Client: What chemical problem does this site pose?

Consultant: It mixes greasy side chains with polar and charged ones, so a binder must bury the former without leaving the latter short of partners. Every effect on binding and every structure here comes from prediction, not from laboratory measurement.

Client: The target is a putative pyridoxamine 5'-phosphate oxidase domain from Paracoccaceae: MPPSLVRFLSRPVMIILGSVDATARPEIARAVGASVDPQTGVIELVVSRWQWPATIANIGASGRIAATFSRPADYETYQIKGRATWREAGAADHEIARAYCRDMLAALMELGMAPGLIAHWQSDRDLVVISLTPDQVFIQTPGPMAGQRIGGTA

The starting nanobody, numbered sequentially, is our first reference: QVQLVESGGGLVQPGGSLRLSCAASGSISDFNLRGWYRQAPGKQRELVAHITDFGRTKYADSVKGRFTISRDNAKNTVYLQMNSLKPEDTAVYYCNEWSLLSLASGSNDFDEYSSWGQGTQVTVSS

Backbone model:
């Protein structure tokens, strides 16, 4: 995983998760925290199972997820697909979620979004951690590079 | 599903001005980027200007200082004010909306997750 992408994922960016059920019906969820192991490229995503139970069920069934990471100021965007598992969140994971939600709220308020609108998609109830092992990385920033795959082999 | 309708194109002399409008209708999602692209004959489509739902703008270097993008949320309309027009601005101008939530739920084809208008011709000639 490129160092520039690791730095991008470490900032307060919007995190949208995509999954499908057995009938290929799509589900979208929001993560409320992320961390990246720069050596392995494994991404841990903190998600409320209370708010997004269908997404967690889909991961359990398929073992796959797409994560879209987008900077709200200019919509610089990457999509990362791969194998996914999940576990219950511990105290350190709750700390990651709290820091992410604080930093994301500050960033979106600087852009003019009302705090009440942000609260609708940030829950800390019944947190789980999704471990994403990337196998495809795409640039999805609007423009000529959109849809381009980054690197062939990891 | 978003539908985009452009208007305001036409023929103008060098140094003149035009204002393009792009009205959006249908299902408009949060976290979108609206803008204008253009395509001249024999060239690739290029970004002219875009504006986020938060009002942040970006311009191609070739139009900075001459073009202004703006957004009227009450009318779901994006405008491109084009001043000091040059012959090299001659192109078909396309309105575009890129949607984060559509991208996040879309297929593995990543060429574009956006809606396009039909285009409006802008011709700058003496």
């Amino acid at each position: 995983m490129p160092p520039s992408l690791v730095r991008f994922l470490s900032r307060p960016v919007m995190i949208i998760l995509g999954s499908v059920d057995a009938t290929a019906r799509p589900e979208i969820a929001r993560a409320v925290g992320a961390s990246v192991d720069p050596q392995t490229g494994v991404i841990e995503l903190v998600v409320s199972r209370w708010q997004w139970p269908a997404t967690i069920a889909n991961i359990g069934a398929s073992g796959r997820i797409a994560a879209t990471f987008s900077r709200p100021a200019d919509y610089e965007t990457y999509q990362i697909k791969g194998r996914a598992t999940w576990r219950e969140a511990g105290a350190a994971d709750h700390e990651i979620a709290r820091a992410y939600c604080r930093d994301m709220l500050a960033a979106l308020m600087e852009l003019g979004m009302a705090p009440g609108l942000i609260a609708h998609w940030q829950s800390d109830r019944d947190l789980v951690v999704i471990s994403l092992t990337p196998d495809q990385v795409f640039i999805q920033t609007p423009g000529p590079m959109a849809g381009q795959r980054i690197g062939g082999t990891a | 599903q978003v539908q985009l309708v452009e208007s305001g194109g036409g023929l103008v002399q060098p140094g003149g001005s035009l204002r393009l409008s792009c009205a959006a209708s249908g299902s408009i999602s949060d976290f979108n980027l609206r803008g204008w692209y253009r395509q001249a004959p024999g060239k690739q489509r290029e970004l002219v200007a875009h504006i986020t739902d938060f009002g942040r703008t970006k311009y191609a270097d070739s139009v900075k200082g001459r073009f202004t993008i703006s957004r009227d949320n009450a009318k779901n309309t994006v405008y491109l004010q084009m001043n000091s027009l040059k012959p090299e601005d001659t192109a078909v101008y396309y309105c575009n909306e890129w949607s984060l939530l559509s991208l996040a739920s879309g297929s593995n084809d990543f060429d574009e997750y956006s809606s396009w208008g039909q285009g409006t011709q802008v011709t700058v000639s003496s």

What does mutating it with L101I+L103Y+N108S do?

Consultant: Predicted affinity falls, so the reference stays. In CDR3, I101 only grazes target I16, which leucine packs against. Y103 adds packing on target Q79, and S108 still hydrogen-bonds to target K81, through backbone. Looser packing at 101 may be the cost.

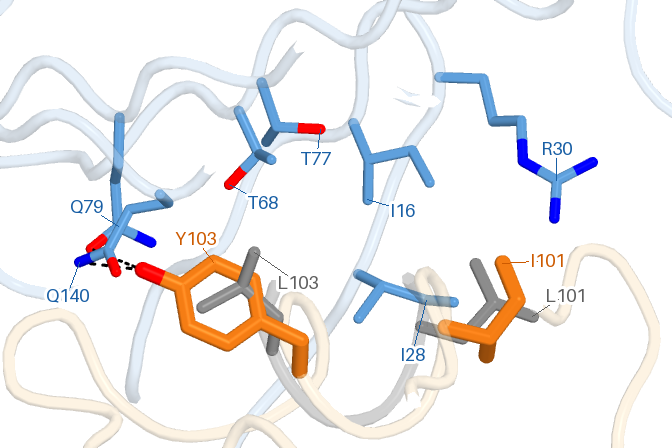
L103Y and L101I near target I16, T68 and Q79, with old side chains gray, new ones orange and target residues blue. In every panel, a dashed line is a polar contact in that particular model; the description keeps to bonds found in a majority of the models.

Client: And F31W+R56K+W98R+L101W?

Consultant: This mutant scores far below the reference, with no reliable pose. In the reference, CDR1's F31 lies against target M14, Y75, M113 and W121, and CDR3's W98 against target Y75, T77 and P142. Extra bulk at 31 or charge at 98 could disrupt those largely nonpolar contacts.

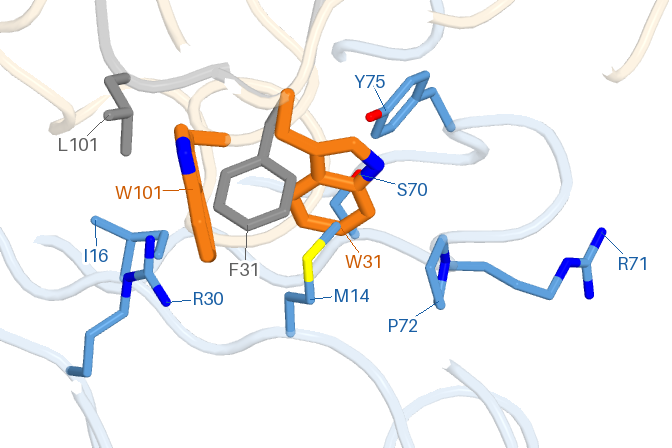
F31W and L101W near target M14, I16 and Y75.

Client: What about L33F+R56E+S105Y+F110L?

Consultant: It is predicted to be very harmful. F33 and E56 keep their predecessors' partners, Y105 adds target P26, and L110 brushes target Q140 instead of A146. Binder L103 and N108 lose hydrogen bonds to target Q79 and K81, though S107 gains one to K81. CDR3 may sit less well.

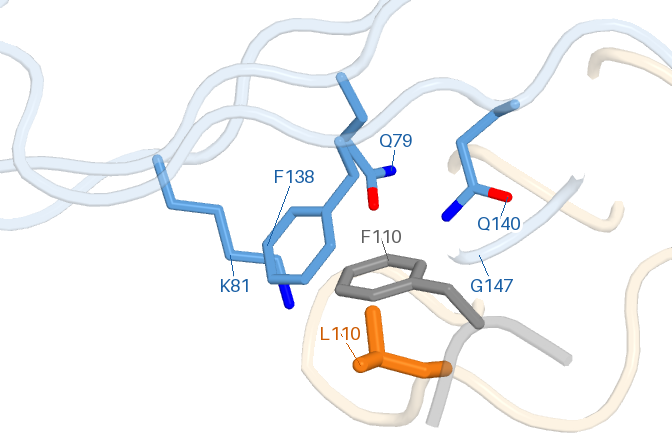
F110L near target F138, Q140 and G147.

Client: How does N32H+T52V+W98F fare?

Consultant: It scores below the reference. H32 gains a backbone hydrogen bond to target Y75, and V52 adds target D74. But the smaller ring at 98 no longer reaches target T77, and binder R56 leaves target L111, losses that may outweigh the gains.

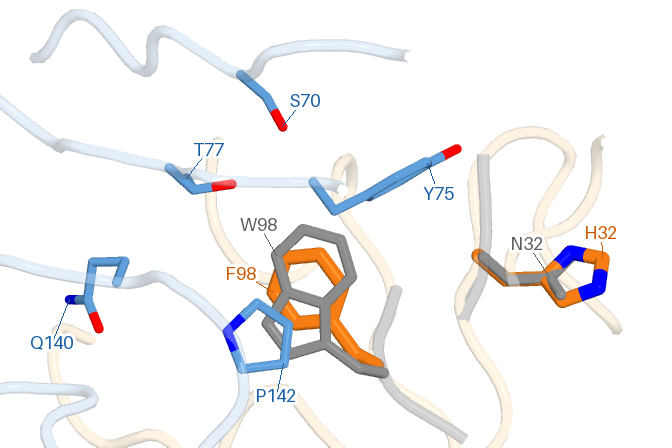
W98F and N32H near target Y75, T77 and P142.

Client: And F54I+L100F+L103Y?

Consultant: Predicted affinity rises, making this the reference. In CDR2, I54 keeps target L111 and M113. F100 holds leucine's contacts with target M14, I16 and S70, adding I15 and T68. Y103 still packs on target T68 and Q140, and trades a backbone hydrogen bond to Q79 for a bond to Q140. Tyrosine can both pack and hydrogen-bond, but it also appears in the first mutant, so its companions seem to matter.

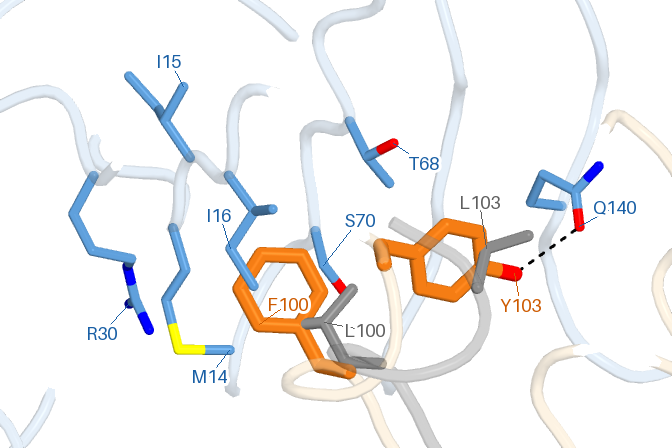
L100F and L103Y near target M14, I16, T68 and Q140.

Client: What does L33A+I54F+F100L+G106W do?

Consultant: It is predicted to be helpful and becomes the reference. Positions 54 and 100 revert to their starting residues, while A33 gives up most of leucine's contact with target Y75 and P142. In CDR3, G106 offers only a backbone hydrogen bond to target K81. Tryptophan keeps it and spreads over target S19, V20, R64, I65, A66 and K81. That newly covered surface plausibly drives the gain, though no mutant isolates it.

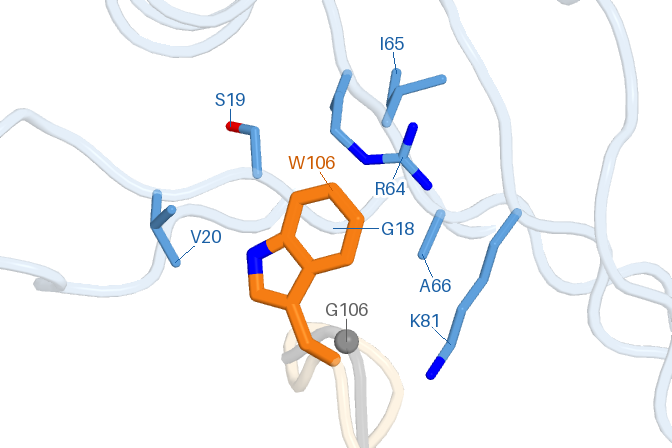
G106W near target V20, R64, A66 and K81.

Client: And F31V+A104Y+W106D+N108Q?

Consultant: Predicted affinity falls sharply, and the pose is uncertain. Valine has less reach than F31, and aspartate replaces the broad ring of W106 with a small charged group. Target R64 and K81 are nearby, but any attraction appears insufficient in this combination.

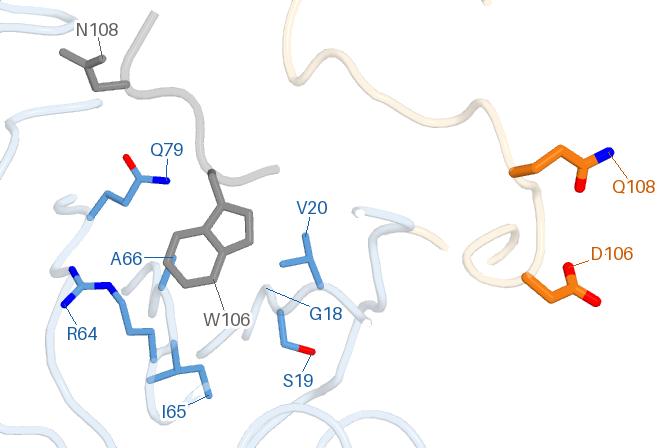
W106D and N108Q near target V20, R64 and Q79.

Client: How about L100Q+L101P+N108D?

Consultant: This scores far below the reference and yields no dependable pose. Glutamine would bring a polar amide to where L100 meets target M14 and I16. Proline could also distort CDR3, even though L101 now makes only light contact.

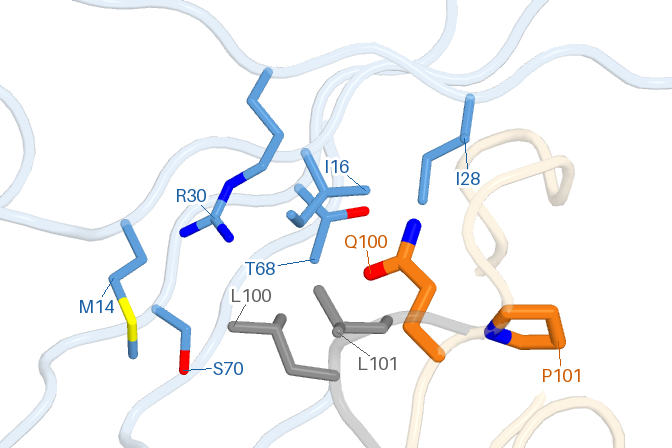
L100Q and L101P near target M14, I16 and I28.

Client: What happens with F31I+F54L+N108M?

Consultant: The combination is predicted to be very harmful. The pose shifts: I31 loses target M113, and L54 loses target Y75 and L111. N108 rests on target F138, whereas M108 moves to target V20, R64, I65 and A66, the patch W106 covers in the reference. Binder Y103 leaves target I16 and T68, suggesting that the new packing comes at the expense of the old.

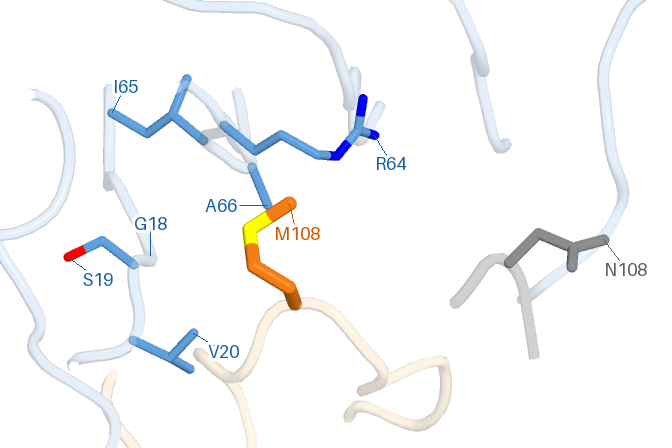
N108M near target V20, R64, I65 and A66.

Client: And F31S+A104Y+S107W+N108S?

Consultant: Predicted affinity drops steeply, with no trustworthy pose. Serine removes the ring at 31. A104 sits against target I28 and S107 bonds through backbone to target Q79, so large aromatics there might crowd the loop.

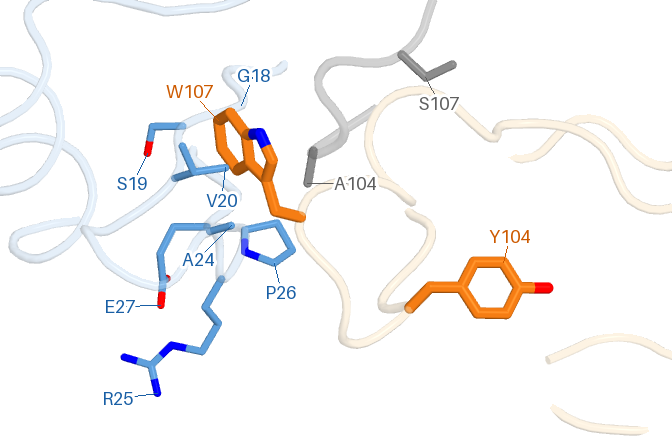
A104Y and S107W near target V20, P26 and E27.

Client: What of F31I+R56W+W98L?

Consultant: It scores far below the reference, without a convincing pose. F31 and W98 both lie against target Y75 in the reference. Their replacements remain greasy, which hints that size and flat shape matter too, although the added bulk at 56 could contribute.

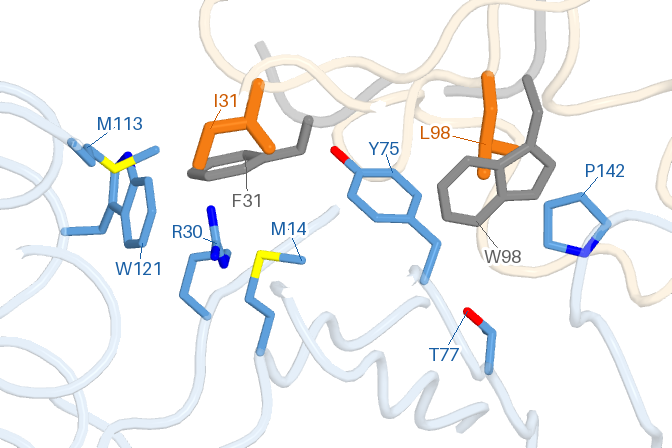
F31I and W98L near target M14, Y75 and P142.

Client: And T52W+F54L+Y103F+N108W?

Consultant: These mutations are predicted to do substantial harm. The binder shifts, with W52 adding a hydrogen bond to target D74's backbone and L54 keeping only target M113. Lacking the hydroxyl, F103 leaves target I16, T68 and Q140 for P26 and E27. W108 moves from target F138 to R64 and K81, possibly competing with binder W106, which loses target S19.

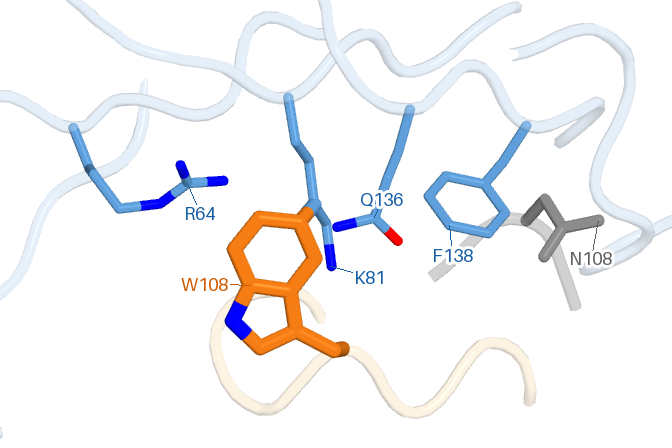
N108W near target R64, K81 and F138.

Client: How does N32S+D53S+Y103L compare?

Consultant: Predicted affinity falls a long way. S32 and S53 both hydrogen-bond to target Y75, but binder F31 loses that residue. L103 finds no stable partner, whereas tyrosine engages target I16, T68 and Q140. Leucine does pack here in the starting design, so its fit probably depends on the surrounding loop.

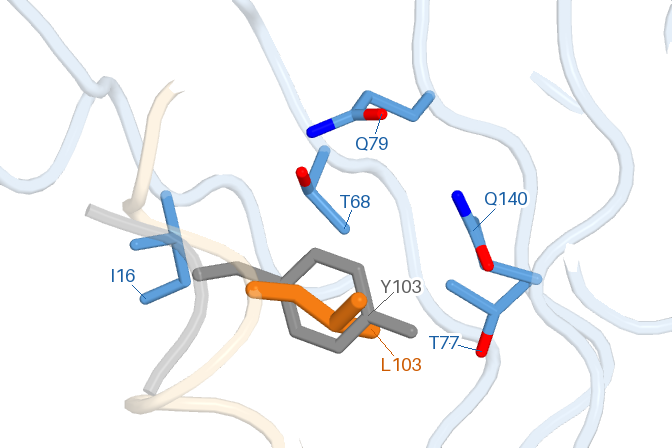
Y103L near target I16, T68 and Q140.

Client: And T52F+R56L+L100I?

Consultant: The mutant scores far below the reference, and no clear pose emerges. Phenylalanine may crowd target Y75, which the small T52 touches. Isoleucine branches closer to the backbone than L100 and might fit poorly against target M14 and I16.

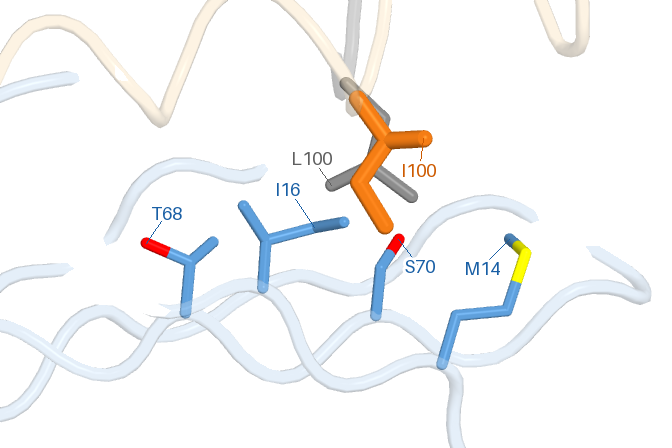
L100I near target M14, I16, T68 and S70.

Client: What about F54D+W98Y+W106F+S107R?

Consultant: It is predicted to be very harmful, and the pose is unresolved. Aspartate would put charge where F54 meets target L111 and M113. Both tryptophans shrink, and arginine adds positive charge near target K81. Any of these could be responsible.

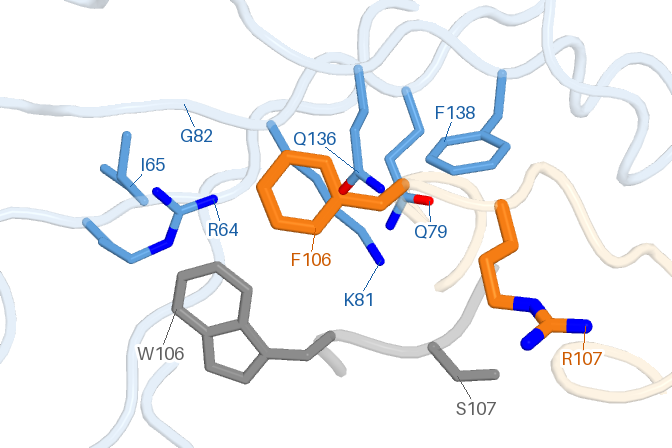
W106F and S107R near target R64, Q79 and K81.

Client: Which design is best overall?

Consultant: The reference carrying L33A+L103Y+G106W, which scores far above the start and has a confidently predicted interface: QVQLVESGGGLVQPGGSLRLSCAASGSISDFNARGWYRQAPGKQRELVAHITDFGRTKYADSVKGRFTISRDNAKNTVYLQMNSLKPEDTAVYYCNEWSLLSYASWSNDFDEYSSWGQGTQVTVSS

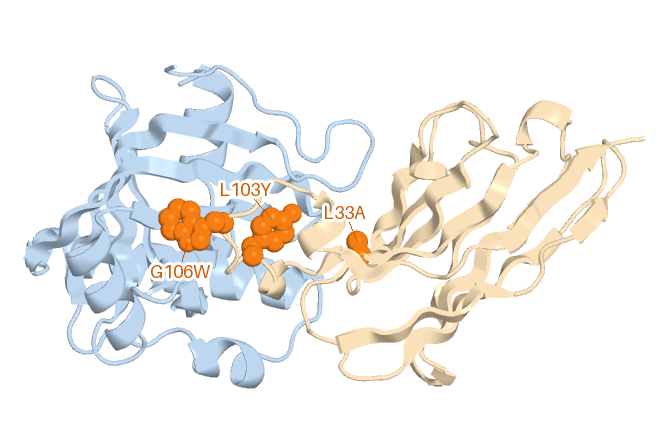
The whole final complex, with the target pale blue, the binder pale orange and side chains that differ from the start as orange spheres.

Client: So what does this target want?

Consultant: The predictions favor aromatic binder residues around target Y75: F31 and F54, which also meet target M113, and W98, which reaches target T77 and P142. Beside them, binder T52 packs on that tyrosine and D53 hydrogen-bonds to it. Isoleucine also appears tolerated at 54.

In CDR3, they favor leucine or phenylalanine at 100 against target M14 and I16, tyrosine at 103 to pack and hydrogen-bond at target Q140, and tryptophan at 106 across the surface around target V20, R64 and A66. Binder S107 and N108 add backbone hydrogen bonds to target Q79 and Q140.

They disfavor replacing F31 or W98, putting polar or charged groups at 54, 100 or 106, and adding bulky side chains at 52, 104, 107 or 108. Every mutant combines several mutations, so these single-position preferences remain inferences.